Editing an antibody Fv against an Enterobacterales lipoprotein

The target is a lipoprotein from Enterobacterales: MKRTILLVLITASLLLAGCGEKTPKCGSDDAKKLVVDIARKTIEKAMTLDKDVRITVENVRTISHESGLDVYQCAADLTFTKPGLKNSLPITYRVQKTDEGKGLFYINVSGL

The starting Fv, with heavy (HC) and light (LC) chains each numbered sequentially, is: VH: QITLKESGPTLVKPTQTLTLTCTFSGFSLAGALVDASWIRQPPGKALEWLASILLFDINEYNPSLKSRLTVTKDTSKNQVVLTMTNMDPVDTATYYCARIRHRSLAYWGQGTLVTVSS VL: DIQMTQSPSSLSTSVGDRVTITCRASQDISSYLAWYQQKPGKAPKLLIYDASSLQSGVASRFSGSGSGTDFTFTISSLQPEDVATYFCQQTYSTPLTFGQGTKLEIK

Predicted starting complex, target first:
Amino acid sequence: MKRTILLVLITASLLLAGCGEKTPKCGSDDAKKLVVDIARKTIEKAMTLDKDVRITVENVRTISHESGLDVYQCAADLTFTKPGLKNSLPITYRVQKTDEGKGLFYINVSGL
Amino acid sequence: QITLKESGPTLVKPTQTLTLTCTFSGFSLAGALVDASWIRQPPGKALEWLASILLFDINEYNPSLKSRLTVTKDTSKNQVVLTMTNMDPVDTATYYCARIRHRSLAYWGQGTLVTVSS
Amino acid sequence: DIQMTQSPSSLSTSVGDRVTITCRASQDISSYLAWYQQKPGKAPKLLIYDASSLQSGVASRFSGSGSGTDFTFTISSLQPEDVATYFCQQTYSTPLTFGQGTKLEIK
């Protein structure tokens, strides 16, 4: 059973110095942090995770970059790690800027 | 309709390893988003959470029992398996498998009584 | 580990009465609390999740309230089929822990 999780969460961590800021790349720290936040929030709504479970985005691949709209389509492994356990789940995510233009970006994650 | 059923021995001797199987009907474990939890209840006593296998095969164990417990998933048989080593008479209980919704145990099997006795 | 303390341990009351059971957590668990009903010889049944949300298919006479450390479970008008033991459970952190239960009887 595949679940597609759409979460519109504007968590831009960058102060925009002007209107020219580009969409974060698939493997950027900003994109990976937001993917992890989306994943953790989604899972923790459904169930109680041990405190020592770490979630990371690994093996990031850029599938496409639509340069006109500055939108990235990404693939990666969502990796869950704790002492004695390491498991991964393939995910895809799309990264795009919002129309508000203040360094804010939006990520949609699939595969959760 | 999702149903769960526990199966395994009803009598084990002290020091033996208990293996219990939870079989799912009306639900496929082939999906990556399946979960199962094991809970026990000694006669007349409170429920005790033992272990869960959560989304993406994240295993969680009650720390007081962690060295004795293993939970695995067999998707080809629609089963989740609990193994508990070094059984003792204090481990006599009804053992349940259950499934989580909203952080809570929403679907339960009927339970199986396991007696640990010489 | 989060300890869950239920009161009373047993309760006997009449059909139609309002029943109140309380559960106290040893630390703040936000609203991550569930209530279960268990009839003799049967598995527990989830009634309330997230402190106050009614599980699908559960009668509306059952309700829950509270947050933080103090929680209340209520049966607005006791019915004969409500004879059971009732348990709270914190779902905030592992290990997941249950209250000792409240045995409810008619009479």

All structures and effects on binding described here are computed predictions, not measurements.

The first variant makes two edits, HC Asn59→Tyr and LC Thr94→Arg. Asn59 has a backbone hydrogen bond to target Lys82 and rests against Leu85, while Thr94 hydrogen-bonds to target Asp50. Against the parent, meaning the best design so far, the pair is predicted to make a far poorer binder. No reliable complex emerges, so the contacts cannot show which edit is responsible.

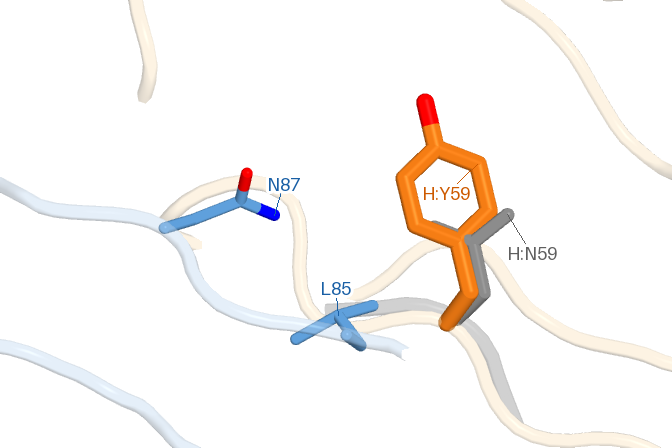
HC Asn59→Tyr is overlaid on the parent's pose near target Leu85 and Asn87, with the old side chain gray, the new one orange and the target blue. Here and below, any dashes link polar atoms that lie close in one sampled model; the text goes by what most predictions agree on, which may be fewer bonds.

HC Arg103→His changes a residue that hydrogen-bonds to target Thr48 and the backbones of Glu44 and Ala46, and lies against Met47. In silico, the edit should lower affinity sharply. The Fv cannot be placed with confidence; histidine may be too short to span these partners.

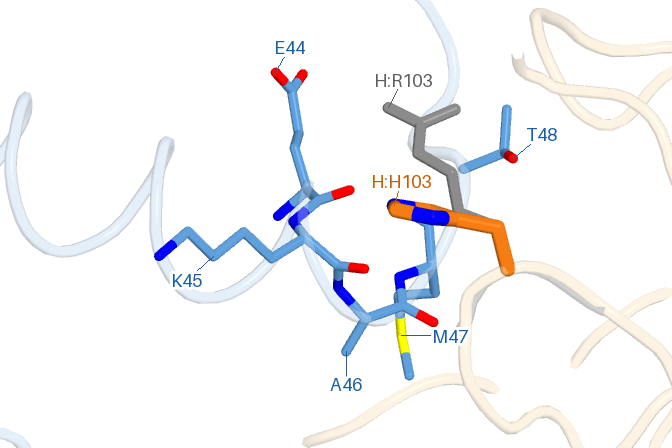
HC Arg103→His is overlaid on the parent's pose beside target Glu44 through Thr48.

Consider HC Gly31→Leu with LC Leu96→Thr. Gly31 has no steady contact, whereas Leu96 leans on target Thr48. Together the edits hurt predicted binding badly. The binding geometry becomes uncertain, and either lost packing or added bulk in CDR-H1 could be the cause.

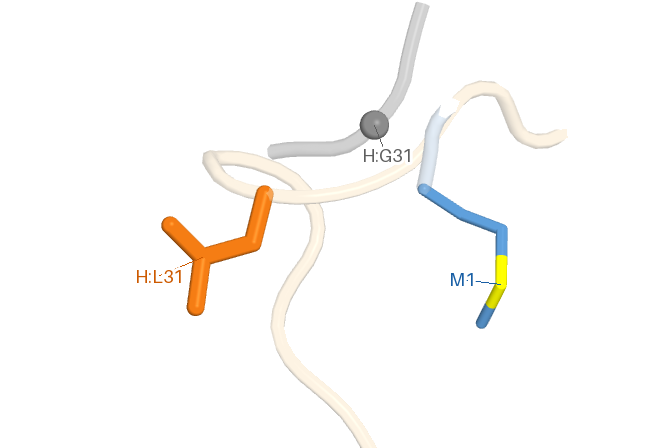
HC Gly31→Leu is overlaid on the parent's pose near target Met1.

HC His102→Arg alters a residue that only grazes target Lys45 and Ala46. The variant's modelled grip is about as tight as before, and the parent stays. Arginine grazes the same pair, suggesting that neither side chain contributes much. Elsewhere, LC Thr94 gains packing against target Asp50.

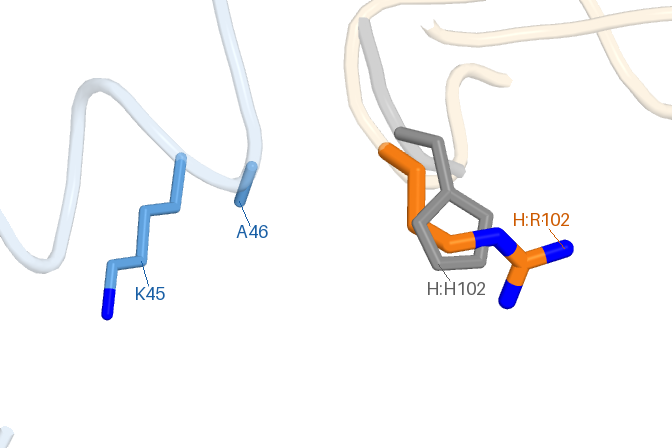
HC His102→Arg is shown with target Lys45 and Ala46.

HC Leu54→Asp replaces a side chain that packs against target Met47. In this variant, the computed interaction is greatly weakened. No dependable pose remains, probably because a carboxylate is costly to bury against nonpolar methionine.

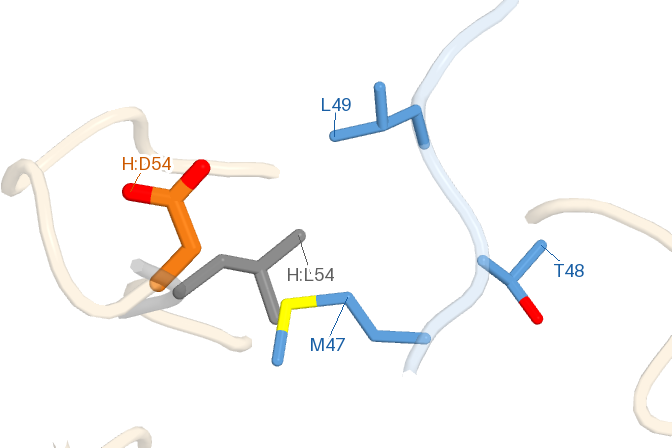
HC Leu54→Asp is overlaid on the parent's pose near target Met47, Thr48 and Leu49.

HC Ile100→Ser comes with LC Tyr92→Ser. Ile100 also contacts target Met47, while Tyr92 merely brushes target Thr48. Against the parent, this is predicted to be a much poorer binder. Its placement is unresolved. Lost hydrophobic cover for the methionine is a plausible reason, although neither edit is tested alone.

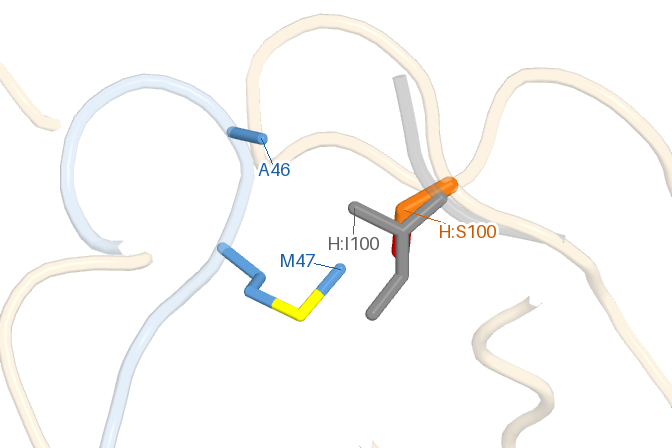
HC Ile100→Ser is overlaid on the parent's pose near target Ala46 and Met47.

HC Arg103→Leu returns to the arginine that engages target Glu44, Ala46, Met47 and Thr48. In silico, affinity should fall steeply. There is no trustworthy complex to inspect, but leucine's side chain cannot donate hydrogen bonds, so nonpolar packing alone seems insufficient here.

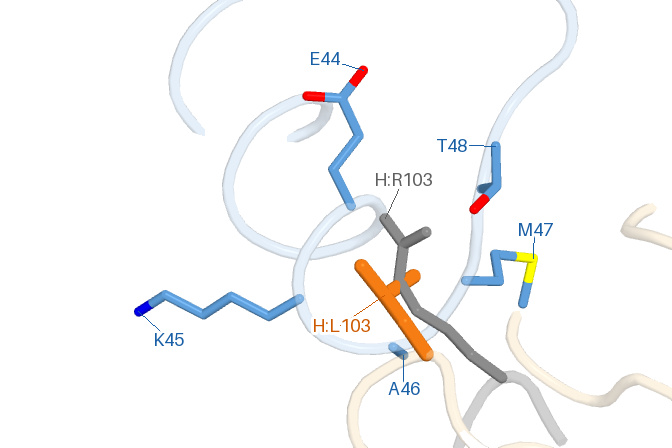
HC Arg103→Leu is shown with target Glu44 through Thr48.

Now take HC Arg103→Ser with LC Ser93→Gly, changing that same arginine and a serine in faint contact with target Thr48. The pair severely hurts predicted binding and leaves the pose in doubt. Glycine may loosen CDR-L3, but the result also fits a need for arginine's reach and hydrogen bonds.

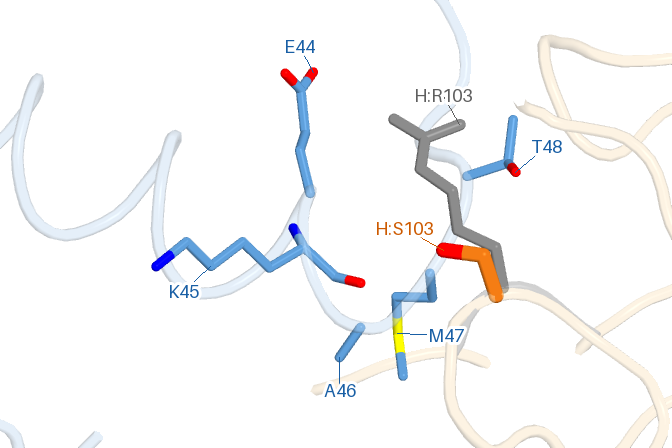
HC Arg103→Ser is overlaid on the parent's pose beside target Glu44 through Thr48.

HC Glu60→Ile is paired with HC His102→Asp. Glu60 touches target Leu49 and Asp50, hydrogen-bonding to the latter's backbone despite their like charges; His102 skims target Lys45 and Ala46. The modelled grip is far looser than before. With no credible pose, a lost hydrogen bond cannot be distinguished from an unfavorable new charge in CDR-H3.

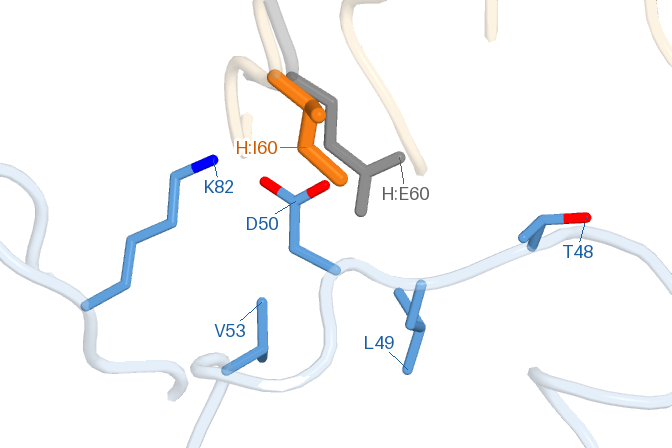
HC Glu60→Ile is overlaid on the parent's pose near target Leu49, Asp50 and Lys82.

HC Glu60→Leu and LC Ser93→Thr revisit the glutamate beside target Asp50 and the serine near target Thr48. In this variant, the computed interaction is weakened. Leu60 and LC Thr94 pack against target Asp50, while Thr93 stays peripheral. Leucine removes the charge repulsion but loses the hydrogen bond and the contact with target Leu49, which may cost more.

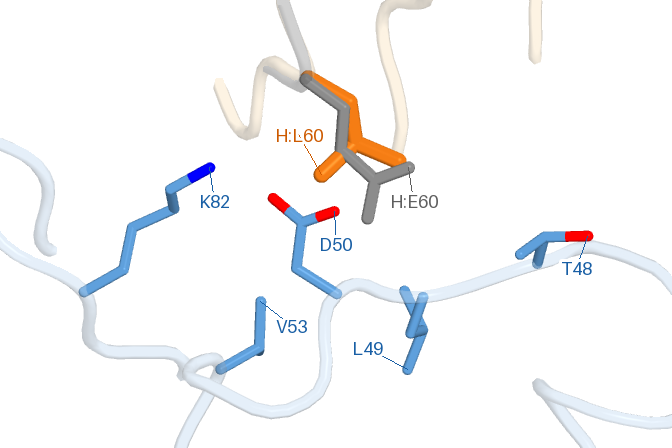
HC Glu60→Leu is shown with target Leu49, Asp50 and Lys82.

LC Thr94→Tyr replaces the threonine that hydrogen-bonds to target Asp50. Against the parent, the edit is predicted to give a better binder, and it is carried forward. Tyr94 lies against target Thr48 and hydrogen-bonds to its backbone. HC Glu60 trades its packing and hydrogen bond at target Leu49 and Asp50 for a salt bridge to Lys82, and HC Ile58 gains contact with target Leu85. Both the ring's packing and the better charge pairing probably help.

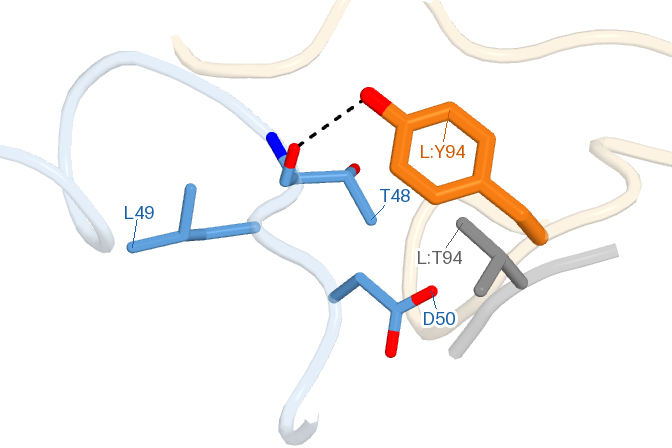
LC Thr94→Tyr is shown with target Thr48, Leu49 and Asp50.

HC Ile58→Arg comes with LC Tyr92→Phe. Ile58 sits against target Val53, Phe80 and Leu85, whereas Tyr92 hardly reaches target Thr48. In silico, the pair should lower affinity greatly. No convincing pose is found. A charge in that hydrophobic patch is the likelier cause, though the edits are not separated.

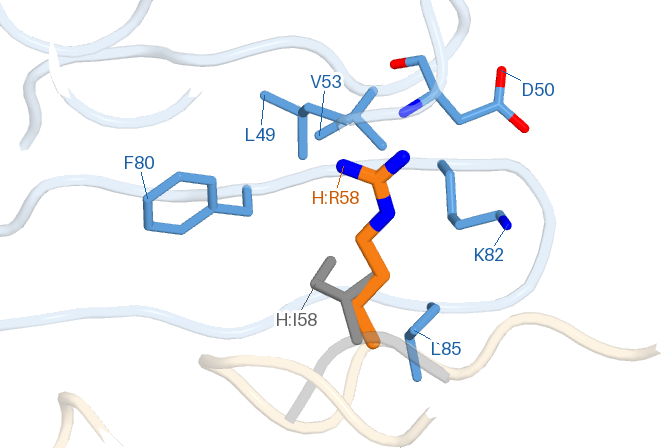
HC Ile58→Arg is overlaid on the parent's pose near target Val53, Phe80 and Leu85.

Consider LC Thr91→Asn with LC Tyr92→Gln. Thr91 makes a backbone hydrogen bond to target Thr48, which Tyr92 only brushes. Predicted binding is essentially unchanged, and the parent is kept. Both contacts persist, presumably because a backbone bond and a glancing touch ask little of these side chains.

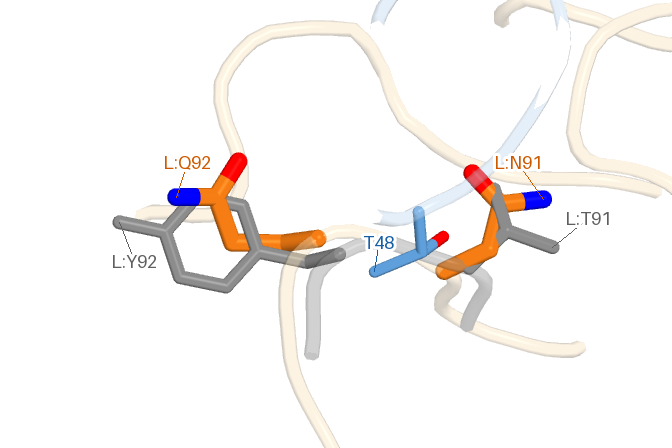
LC Thr91→Asn and LC Tyr92→Gln are shown with target Thr48.

LC Tyr94→Gln exchanges the residue that packs against target Thr48 and bonds to its backbone. The variant's modelled grip is much looser than before. Glutamine keeps the hydrogen bond but loses the packing, and HC Glu60 again presses against target Asp50. Tyrosine's value therefore seems to depend on its ring.

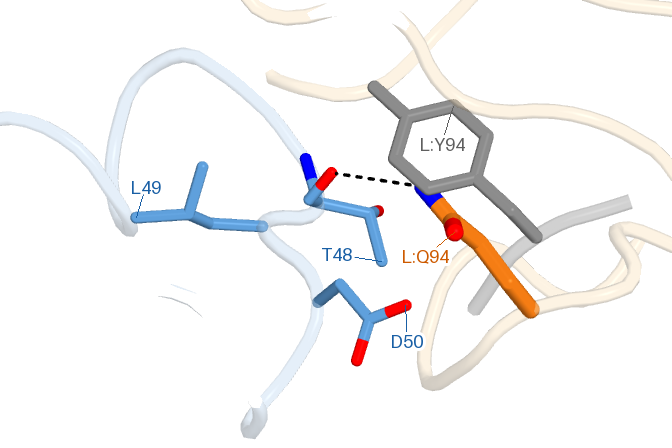
LC Tyr94→Gln is shown with target Thr48, Leu49 and Asp50.

HC Phe56→Met is combined with HC Arg101→Glu. Phe56 contacts target Ile43, Met47, Phe80 and Leu89, while Arg101 scarcely meets target Ala46. In this variant, the computed interaction is strengthened, and both edits enter the parent. Met56 lies along target Phe80, Asn87, Ser88 and Leu89, making a backbone hydrogen bond to Asn87 as HC Asp57 loses its own. Flexible methionine may fit these strands better. Glu101 remains marginal, but its reversed charge could also contribute.

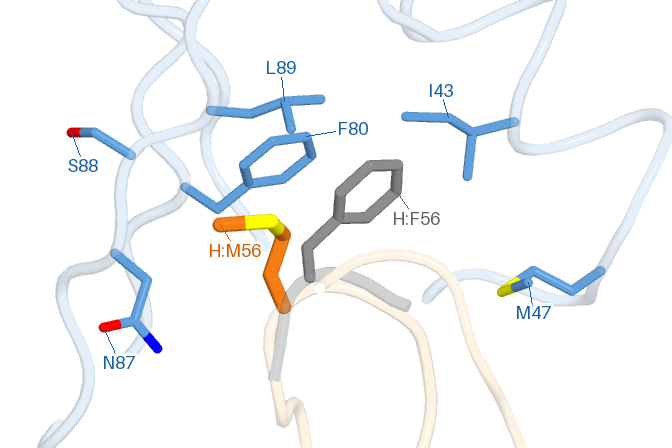
HC Phe56→Met is shown with target Ile43, Met47, Phe80 and Asn87 through Leu89.

HC Asn59→Ser accompanies LC Tyr94→Glu. Asn59 has its backbone bond to target Lys82, and Tyr94 now contacts target Thr48, Leu49 and Asp50. Against the parent, the pair is predicted to make a poorer binder. Ser59 keeps the backbone bond, but Glu94 loses tyrosine's packing and hydrogen bond. It also brings negative charge near target Asp50, which HC Glu60 touches again, so the LC edit is the likelier cause.

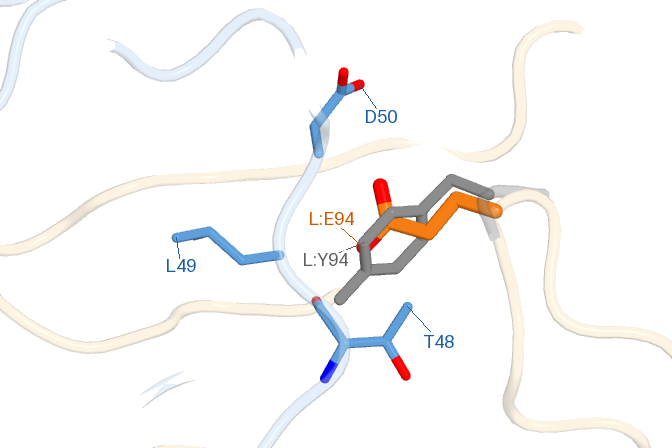
LC Tyr94→Glu is shown with target Thr48, Leu49 and Asp50.

HC Glu60→Tyr replaces a residue that forms a salt bridge with target Lys82 while lying close to Asp50. In silico, the edit should leave affinity about the same, and it is not retained. Tyr60 packs against target Asp50 and Asp52, hydrogen-bonding to Asp52 and the Asp50 backbone. Contact with target Leu49 passes from LC Tyr94 to HC Ile58. The new interactions apparently offset the lost salt bridge.

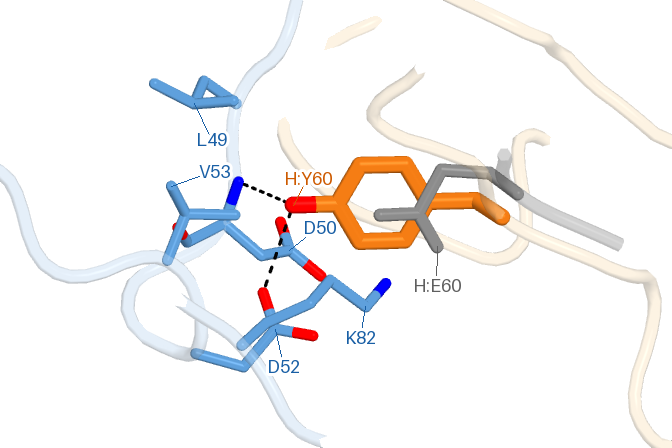
HC Glu60→Tyr is shown with target Asp50, Asp52 and Lys82.

Now take HC Ala32→Val with HC Asp35→Ala. Ala32 just reaches target Leu89, and Asp35 has no lasting contact. The pair helps predicted binding and is carried forward. Val32 packs against target Leu89 and Leu112, and Ala35 against target Met47. HC Leu33 shifts from target Leu89 to Ile43 and Met47, and HC Arg103 gains a salt bridge to target Glu44. Meanwhile, HC Asn59 loses its bond to target Lys82, and LC Tyr94 its contact with target Leu49. A broader nonpolar surface probably explains the gain, though each edit's share is unknown.

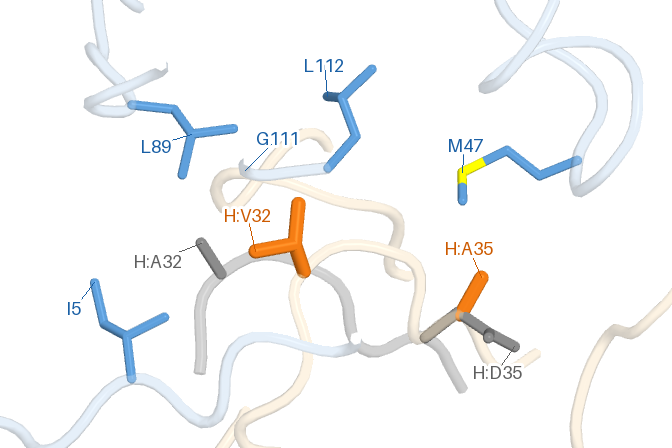
HC Ala32→Val and HC Asp35→Ala are shown near target Met47, Leu89 and Leu112, with the old binder overlaid on the new pose.

The best design carries HC Ala32→Val, Asp35→Ala, Phe56→Met and Arg101→Glu together with LC Thr94→Tyr. Its interface is modelled with confidence, and it is predicted to bind far better than the starting Fv. Its sequence is: VH: QITLKESGPTLVKPTQTLTLTCTFSGFSLAGVLVAASWIRQPPGKALEWLASILLMDINEYNPSLKSRLTVTKDTSKNQVVLTMTNMDPVDTATYYCARIEHRSLAYWGQGTLVTVSS VL: DIQMTQSPSSLSTSVGDRVTITCRASQDISSYLAWYQQKPGKAPKLLIYDASSLQSGVASRFSGSGSGTDFTFTISSLQPEDVATYFCQQTYSYPLTFGQGTKLEIK

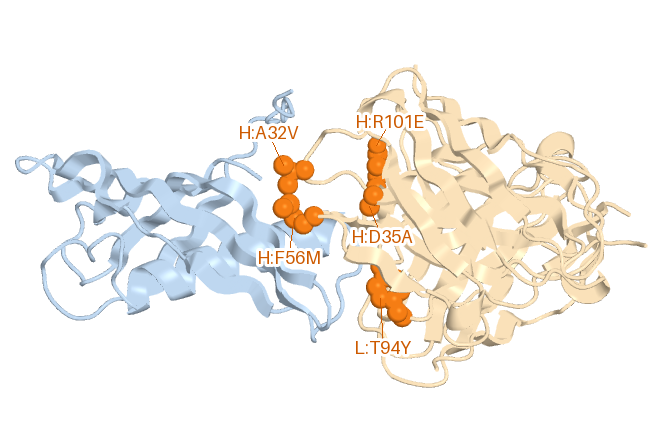
The whole complex shows the target in pale blue and the binder in pale orange, with side chains that differ from the start as orange spheres.

The predictions favor a nonpolar enclosure for target Met47, built from HC Leu33, Ala35, Leu54, Leu55 and Ile100. Hydrophobic side chains at HC 32, 56 and 58 extend that surface over target Val53, Phe80, Leu89 and Leu112. Along target Glu44 through Thr48, they favor arginine at HC 103 for its reach and polar bonds, with tyrosine at LC 94 and probably leucine at LC 96 packing against the threonine. HC 60 appears to suit a hydrogen-bonding side chain such as glutamate or tyrosine, while LC 91, LC 92 and HC 102 tolerate some change. The predictions argue against placing charge at the hydrophobic patches around target Met47 and Phe80, shortening HC Arg103, or trading the ring of LC Tyr94 for a flexible polar or acidic side chain.